Client: The target is a DUF4258 domain-containing protein, with this sequence: MSDLLPFPLSKKKALEIIRELSIGSERVFYSKHARSRMIEREITMPDVMECLRRGQVTDGPYQAPGGDWRFTISWFRAGSPLQIVGAIDVDEDGKYLVIVTTMQRER

The starting nanobody is: EVQLVESGGGLVQPGGSLRLSCAASGRTDNVHRMGWYRQAPGKGRELVAGIYVGINQPGYADSVKGRFTISRDNAKNTLYLQMNSLRPEDTAVYYCAFVILERTGNIIELYVYWGQGTLVTVSS

The predicted pose of the binder on its target:
């Protein structure tokens, strides 16, 4: 029962959860797609963590068909906004984040 | 690979009951979430009821709380939706969905599998 998400999940609550889970890195996971985009764009895991810790939610949260809560968070990196699409979900160990994809506009 | 087959839909009068079944076959290890969704004509697909498998916790949309009950039979790999006190607004195609979670180190992938749907019509 512990760590179930509020239903529905507000933007304010989502940001609180993102900040909580990004204090460390042990509850932050990556999709294969996100890892591929990070390599392609030379975005590092520290870059992602900085965005989670300091960014602003610019879209969502919306519940995806799988039941997880999707959001977009943005922070400035290397002269342009870095955008991260992430998901908040729960498992038997509590809440966790999955980085679904990353985007950064070219200047 | 998971295959899902829904059954139990039909025509029923308001106030009636139906029980939907979803038989799962194929690889059903690592199931993270199971759920029932519905789609009324001209509307998007919406979550009706779901189970977080790891904690065996059911959840319901506000519109069906107290009337619908989700359950499962682990031995038969079958998910059920008991629908009581049916209303015309419950008319929709109902879909079963299983969410599989795969984890390798810090990589997580979620895969959503859908059944073909079963029609529920609630009408006088």
């Amino acid at each position: 029962m512990s760590d179930l998400l509020p239903f529905p999940l507000s933007k304010k609550k989502a940001l609180e959860i993102i900040r909580e889970l990004s204090i460390g890195s042990e509850r932050v996971f990556y999709s294969k797609h996100a890892r591929s985009r990070m390599i392609e764009r030379e975005i590092t895991m520290p870059d992602v963590m900085e965005c989670l810790r300091r960014g602003q939610v610019t879209d969502g949260p919306y519940q995806a068909p799988g039941g997880d809560w999707r959001f977009t968070i943005s922070w400035f990196r290397a002269g342009s906004p870095l955008q991260i699409v992430g998901a908040i979900d729960v498992d038997e160990d509590g809440k966790y984040l999955v980085i679904v994809t990353t985007m950064q506009r070219e200047r | 690979e998971v295959q899902l087959v829904e059954s139990g839909g039909g025509l029923v009068q308001p106030g009636g009951s139906l029980r939907l079944s979803c038989a799962a076959s194929g690889r059903t290890d690592n199931v993270h979430r199971m759920g029932w969704y519905r789609q009324a004509p001209g509307k998007g697909r919406e979550l009706v009821a779901g189970i977080y498998v790891g904690i065996n916790q059911p959840g319901y949309a506000d519109s069906v709380k107290g009337r619908f009950t989700i359950s499962r039979d682990n031995a038969k790999n079958t998910l059920y939706l008991q629908m009581n006190s049916l209303r015309p607004e419950d008319t929709a195609v109902y879909y079963c969905a299983f969410v599989i979670l795969e984890r390798t180190g810090n990589i997580i992938e979620l895969y959503v599998y859908w059944g073909q749907g079963t029609l529920v019509t609630v009408s006088s």

Consultant: All structures and binding effects here are computed rather than measured, and may be mistaken.

Client: Numbering sequentially along each chain, the first trial is L101D/I107L/V112L, all in CDR3. Ile107 rests against the target's Tyr30 and Arg35, while Leu101 grazes its Tyr96 and Val112 its Gly66. What happens?

Consultant: Predicted binding is about the same, so the starting design remains the template for the next swaps. Leu107 keeps the same partners, Asp101 has no steady contact, and Leu112 covers the target's Pro65 and Gly66. The swaps may be individually mild, or may cancel out.

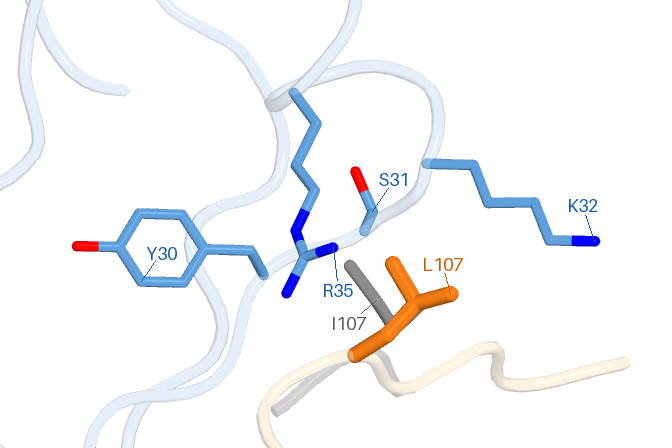
I107L beside target Tyr30 and Arg35, with the old side chain gray, the new one orange and target residues blue. Here and below, any dashes link polar atoms that lie close in one sampled model; the discussion ignores those that don't recur across predictions.

Client: What about R33K/L101G/L110P? Arg33 in CDR1 forms a salt bridge with target Asp89, hydrogen-bonds to the Gly66 backbone and touches Gly67. Leu101 skims target Tyr96, and Leu110 in CDR3 skims Asp68 and Asp89.

Consultant: Together they are predicted to diminish binding greatly. Lys33 preserves the bridge and hydrogen bond, but the binder's His32 loses its bonds to target Asp89 and Tyr96. A flexible glycine and a rigid proline may distort CDR3, though no single swap can be blamed.

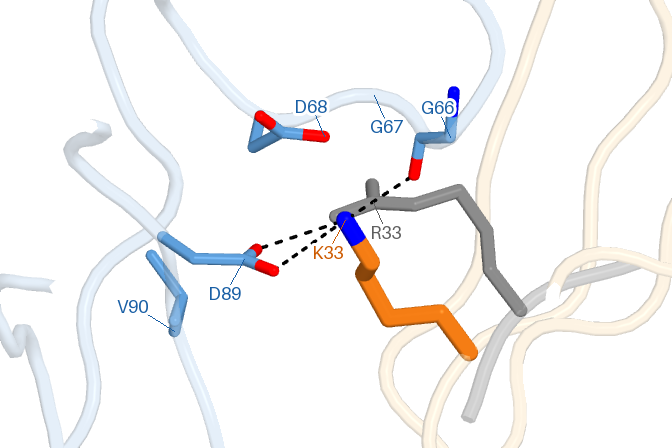
R33K near the target's Gly66, Gly67 and Asp89.

Client: And V99P/L110P? In CDR3, Val99 sits against target Gly66, and Leu110 lightly touches Asp68 and Asp89.

Consultant: Predicted binding is again sharply diminished. No reliable bound arrangement emerges, so there are no contacts to interpret. Proline restricts the backbone and lacks an amide hydrogen, so two of them could disrupt the loop's shape.

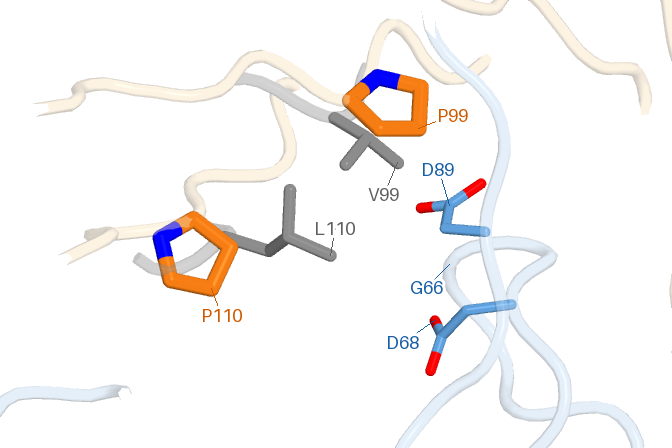
V99P/L110P with target Gly66, Asp68 and Asp89.

Client: Next is Q57L/N106D/I107Y. Gln57 in CDR2 brushes target Met1. In CDR3, Asn106 shares a backbone hydrogen bond with target Tyr30, and Ile107 leans on that tyrosine and Arg35.

Consultant: This set is predicted to diminish binding. Asp106 and Tyr107 retain those contacts, and Leu57 just reaches target Ser2, so the contacts don't explain the loss.

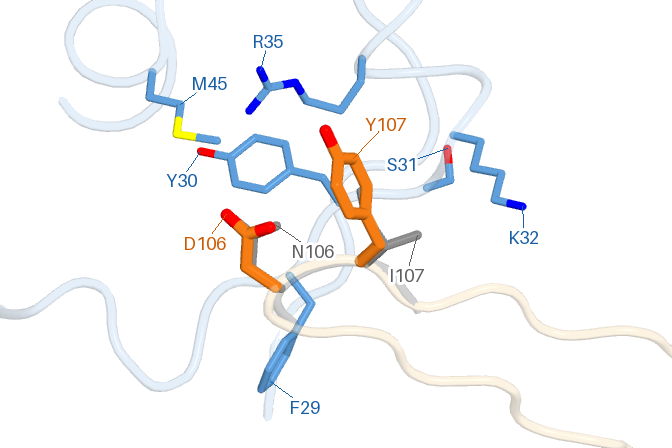
N106D/I107Y beside target Tyr30 and Arg35.

Client: How does G54V/E109D/V112M fare? Gly54 in CDR2 grazes target Glu92, and Val112 grazes Gly66. Glu109 in CDR3 lies against target Ser31 and Lys32, hydrogen-bonding to the latter's backbone.

Consultant: Expected binding holds level, and the template stays. Val54 meets target Asp91 and Glu92, Met112 covers Pro65 and Gly66, and Asp109 keeps the glutamate's contacts. A shorter acid seems tolerable there, but the added contact elsewhere brings no net gain.

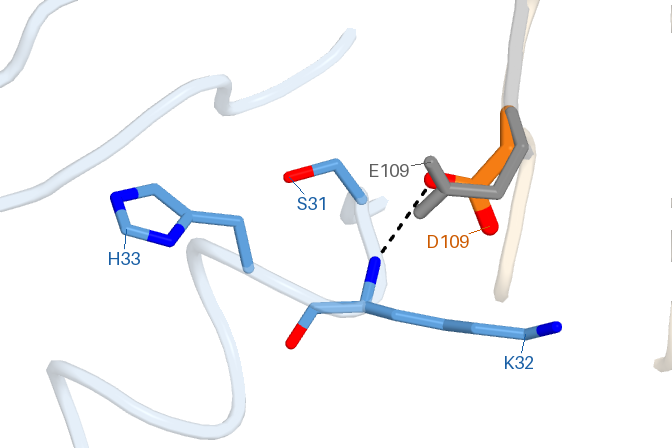
E109D alongside the target's Ser31, Lys32 and His33.

Client: What of R33Q/R103E? Arg33 engages the target's Gly66, Gly67 and Asp89. Arg103 in CDR3 rests on target Phe29, close to the like charge of Arg27.

Consultant: The pair is predicted to diminish binding severely, and no dependable complex is modelled. An acid near target Arg27 looks attractive, but removing two positive charges may cost more on a surface carrying Asp89, Asp91 and Glu92. The swaps' separate effects are unknown.

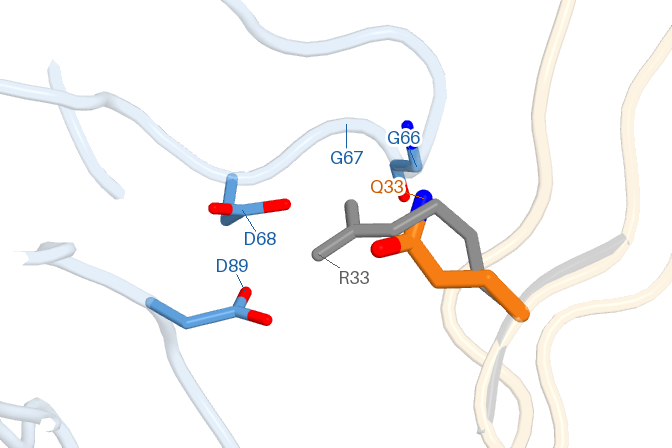
R33Q laid onto the earlier design's pose, near target Gly66, Gly67, Asp68 and Asp89.

Client: And R103F alone, replacing that arginine by target Phe29 and Arg27?

Consultant: It is predicted to diminish binding. Phe103 still meets Phe29, and the like-charge pairing is gone. Contacts shift elsewhere, with some gained, but the binder's His32 loses target Tyr96, Val99 loses Gly66 and Ile107 loses Tyr30. Arginine apparently offers something a ring cannot, perhaps its charge.

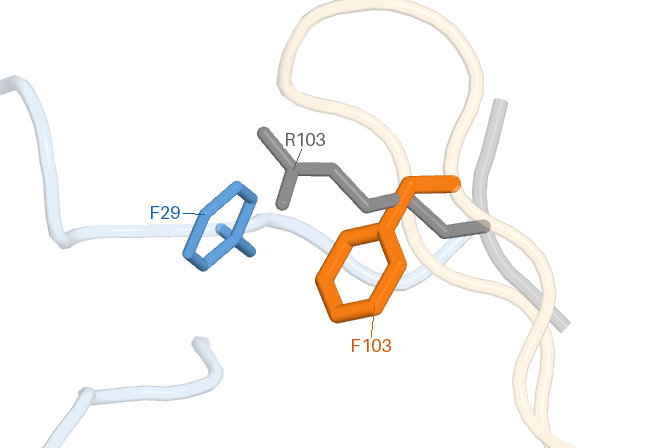
R103F next to target Phe29.

Client: What does Q57W do? Gln57 makes only glancing contact with target Met1.

Consultant: It leaves predicted binding essentially unchanged. Trp57 also just brushes Met1, suggesting that the large ring finds nowhere to bury itself at this edge.

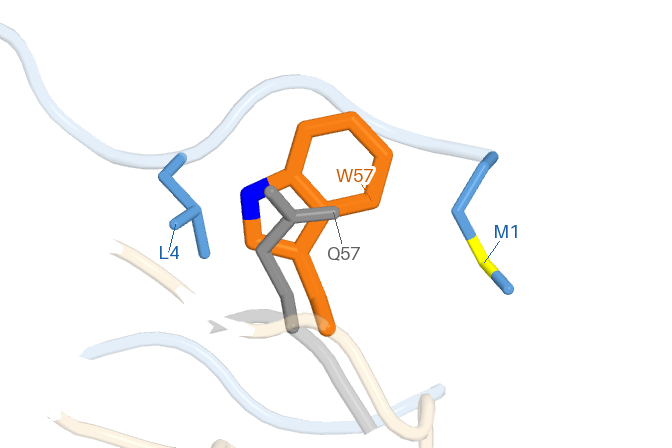
Q57W near the target's Met1 and Leu4.

Client: Then comes G54R/V112L. Gly54 skims target Glu92, and Val112 skims target Gly66.

Consultant: This pair is predicted to boost binding and becomes the template. Arg54 lies against Glu92, Leu112 covers target Pro65 and Gly66, and the binder's Tyr52 gains a hydrogen bond to target Asp89. A positive side chain plausibly suits the acidic loop, while leucine adds nonpolar contact. Neither swap is tested alone.

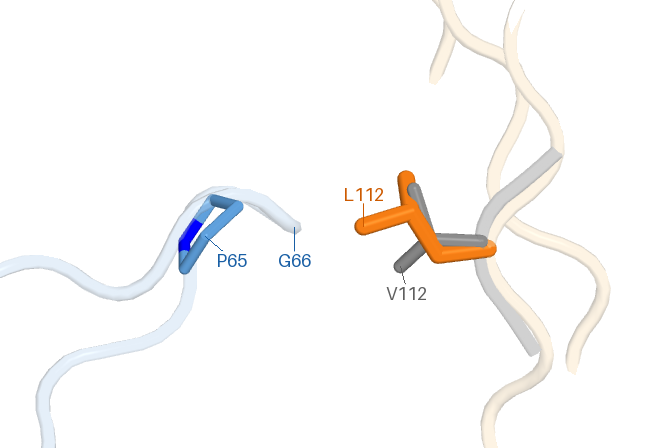
V112L beside target Pro65 and Gly66.

Client: On that template, what about H32L/R54Q/L110K? His32 in CDR1 hydrogen-bonds to target Asp89 and the Val90 backbone, and touches Asp91. Arg54 meets target Glu92, and Leu110 grazes Asp68, Asp89 and Tyr96.

Consultant: Binding is predicted to diminish, although Lys110 forms salt bridges with Asp68 and Asp89. Gln54 still meets Glu92, but the binder's Ile55 loses it, and Leu32 keeps only Asp91. Losing histidine's hydrogen bonds and arginine's charge may outweigh the new bridges.

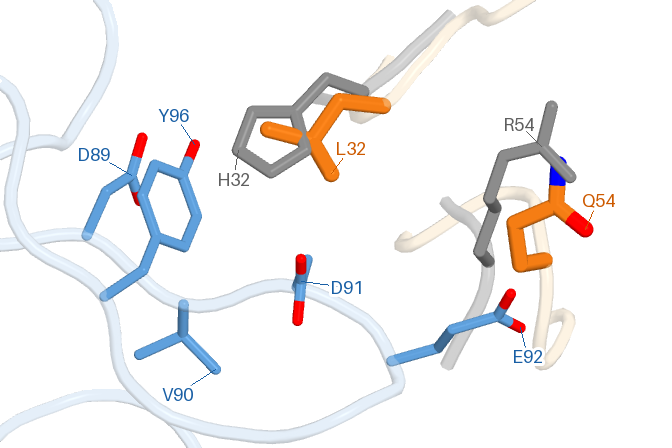
H32L/R54Q by the target's Asp89, Val90, Asp91 and Glu92.

Client: And R54L/L110Q? Again, Arg54 rests on target Glu92, while Leu110 is at the fringe of Asp68, Asp89 and Tyr96.

Consultant: No real change in binding is predicted, so the template stands. Gln110 hydrogen-bonds to target Asp68, which also gains a bridge from the binder's Arg33. However, Leu54 hardly reaches Glu92, and the binder's Tyr52 loses its bond to Asp89. Gains and losses may balance.

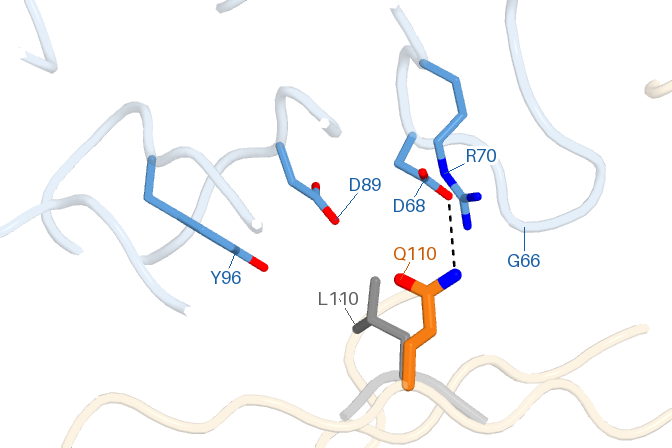
L110Q among target Asp68, Arg70, Asp89 and Tyr96.

Client: How about R103W? Arg103 still lies on target Phe29, near Arg27.

Consultant: Tryptophan is predicted to diminish binding. It keeps the Phe29 contact, while the binder's His32 loses its bond to the target's Val90 backbone. Two aromatics have now fallen short as single swaps, which suggests that covering Phe29 is only part of arginine's job.

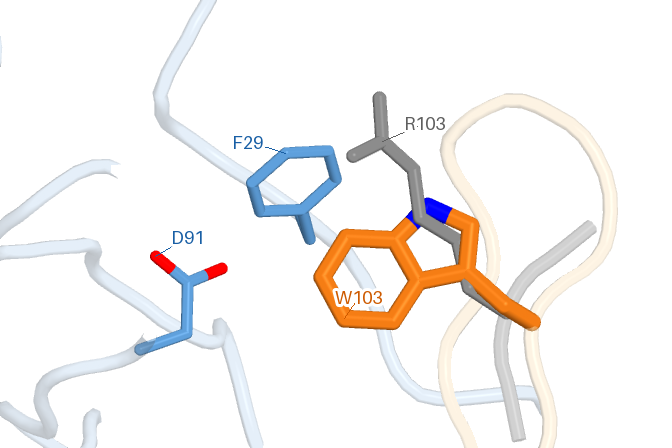
R103W with target Phe29 and Asp91.

Client: What follows from N106D/E109T? Asn106 pairs with the backbone of target Tyr30. Glu109 touches target Ser31 and Lys32 and bonds to the Lys32 backbone.

Consultant: The prediction is diminished binding. Asp106 keeps the pairing and adds a salt bridge to target Arg35, but Thr109 retains only a faint touch on Lys32. The short, branched threonine may be unable to replace an acid at the start of that target helix.

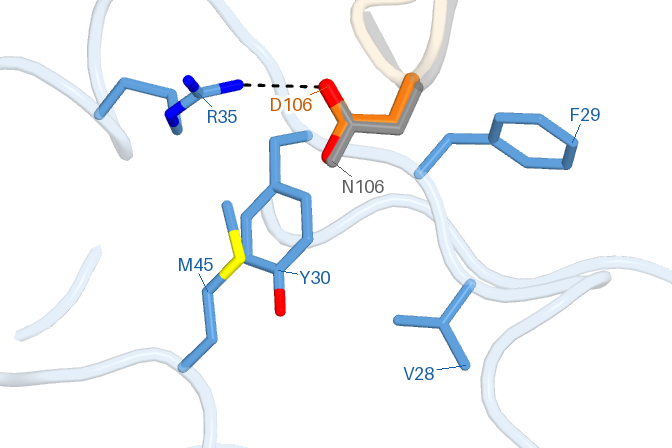
N106D near the target's Tyr30 and Arg35.

Client: Next, R54Y/N106D/L112F. Arg54 contacts target Glu92, Asn106 pairs with Tyr30, and Leu112 covers Pro65 and Gly66.

Consultant: These swaps are predicted to diminish binding too. Tyr54 meets target Asp91 and Glu92, and Asp106 again bridges to Arg35, but Phe112 loses Pro65. Amid other shifts, the binder's Tyr52, Ile55 and Val99 each lose a contact. Every set containing N106D has fared worse, so that acid is suspect, though never isolated.

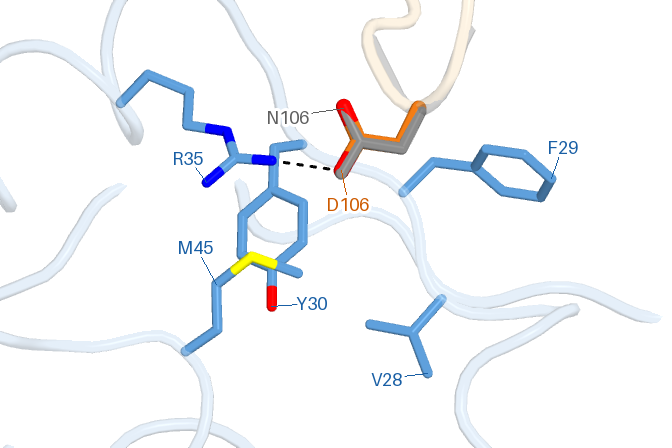
N106D with target Phe29, Tyr30, Arg35 and Met45.

Client: What about I108R/E109P? Ile108 in CDR3 nestles among target Phe29, Tyr96 and Val98 and pairs with the Tyr30 backbone. Glu109 holds target Ser31 and Lys32.

Consultant: Modelled binding is diminished. Arg108 keeps the pairing and bridges to target Asp91, but loses Val98 and approaches the positive Arg27. Pro109 merely skims Lys32. The hydrophobic patch probably prefers isoleucine, although the lost hydrogen bond at 109 could also be responsible.

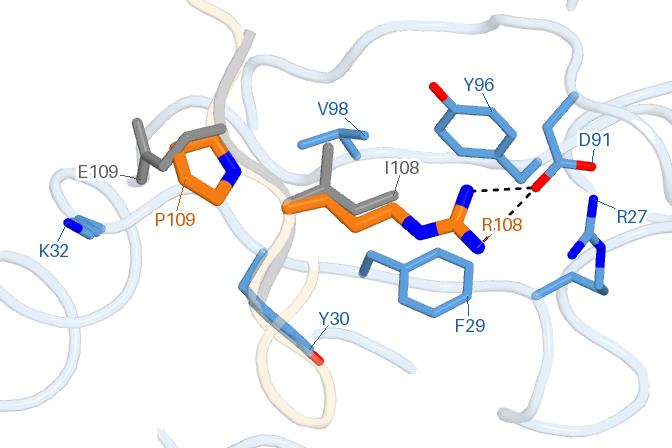
I108R/E109P amid target Arg27, Phe29, Lys32, Asp91, Tyr96 and Val98.

Client: And I55S/E109Q? Ile55 in CDR2 sits against target Leu4 and Glu92, and Glu109 against Ser31 and Lys32.

Consultant: They are predicted to diminish binding by a large margin. Ser55 has no lasting contact, whereas Gln109 keeps the glutamate's contacts. Lost hydrophobic packing is a plausible cause, as is removing a negative charge beside target Lys32.

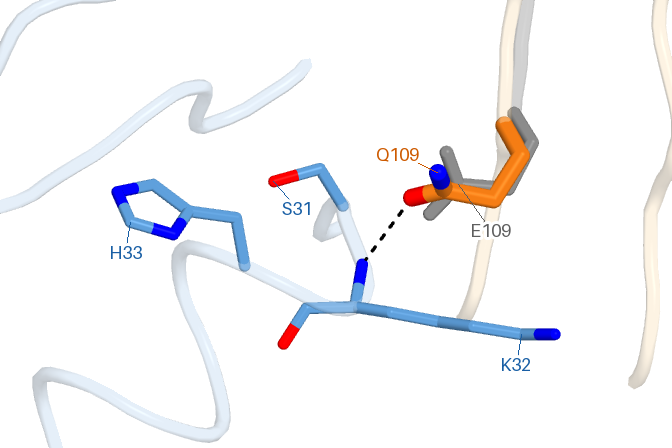
E109Q beside target Ser31, Lys32 and His33.

Client: What does L110R do alone? Leu110 only brushes the target's Asp68, Asp89 and Tyr96.

Consultant: It is predicted to boost binding, and joins the template. Arg110 forms salt bridges with both aspartates and hydrogen-bonds to Tyr96. Here the credit belongs to one swap: a long, positive side chain apparently satisfies acidic groups that leucine could only sit beside.

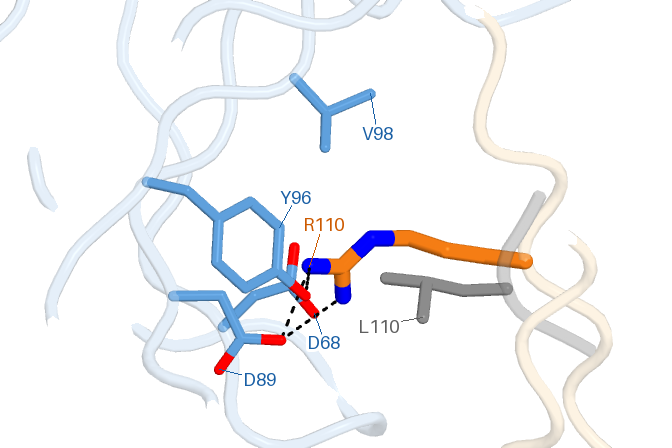
L110R with the target's Asp68, Asp89 and Tyr96.

Client: How does R33Y/G105D fare? In this template, Arg33 lies along target Gly66 and Gly67 without bridging to Asp89. Gly105 in CDR3 grazes target Phe29.

Consultant: Predicted binding hardly moves, so neither swap is kept. Tyr33 covers the same glycines, and Asp105 stays marginal. The binder's Tyr52 trades its bond to target Asp89 for bonds to Gln63 and the Gly67 backbone. With Arg110 serving the aspartates, a charge at 33 may be dispensable.

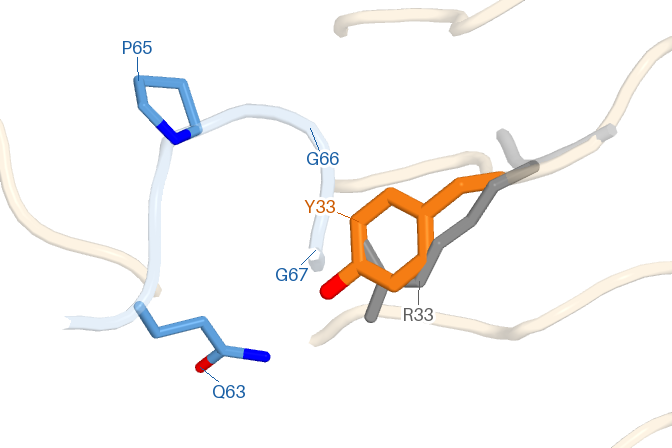
R33Y near target Gln63, Pro65, Gly66 and Gly67.

Client: And R33Y/Q57L/G59R? Arg33 rests on those target glycines, Gln57 now touches target Leu4, and Gly59 in CDR2 has no steady partner.

Consultant: This combination is predicted to boost binding and becomes the template. Tyr33 covers the glycines, and Leu57 has no stable contact. Arg59 hydrogen-bonds to the target's Leu5 backbone and lies against Phe7, which the binder's framework Leu47 now also meets. Tyr52 again shifts to target Gly67. The new grip near the target's N-terminus is a likely reason, although G59R is not isolated.

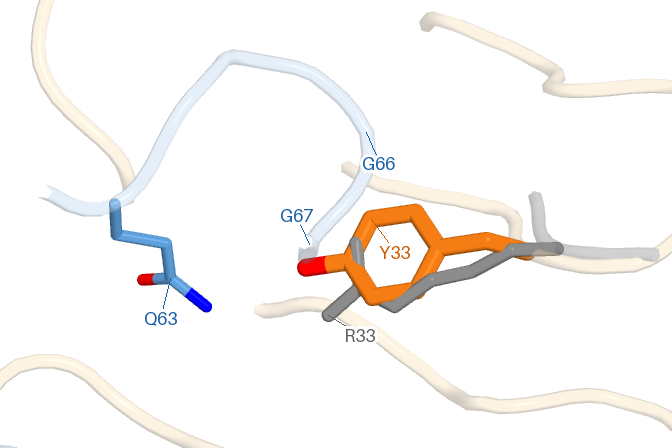
R33Y alongside the target's Gln63, Gly66 and Gly67.

Client: Which design is best overall?

Consultant: The one carrying R33Y/G54R/Q57L/G59R/L110R/V112L, which together are predicted to boost binding greatly over the start. Its sequence is: EVQLVESGGGLVQPGGSLRLSCAASGRTDNVHYMGWYRQAPGKGRELVAGIYVRINLPRYADSVKGRFTISRDNAKNTLYLQMNSLRPEDTAVYYCAFVILERTGNIIERYLYWGQGTLVTVSS

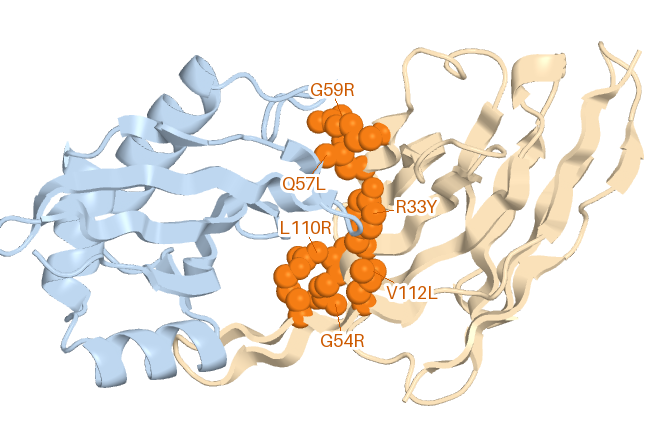
The whole final complex, with the target pale blue, the binder pale orange and side chains that differ from the start as orange spheres.

Client: So what does this target want from a binder?

Consultant: The predictions favor a CDR3 whose backbone pairs with target Tyr30 through Asn106 and Ile108. Aliphatic side chains suit 107, against target Tyr30 and Arg35, and 108, against Phe29, Tyr96 and Val98. An acid seems preferred at 109, beside target Lys32.

They also favor well-placed arginines: most clearly at 110, facing target Asp68 and Asp89, and at 103, on Phe29. With less certainty, arginine suits 54, by target Glu92, and 59, by Leu5 and Phe7. The binder's His32 supplies a hydrogen bond to target Asp89, and Ile55 nonpolar contact with Val90 and Glu92. The target's loop from Pro65 to Gly67 takes aromatic or aliphatic cover from the binder's Tyr33, Tyr52, Val99 and framework Tyr37 and Trp114.

The predictions argue against aromatics at 103. From combined swaps only, they also discourage prolines at 99, 109 and 110, acids at 103 and 106, leucine at 32, serine at 55 and arginine at 108. A new salt bridge is no guarantee of better predicted binding, especially when existing hydrogen bonds or packing are lost.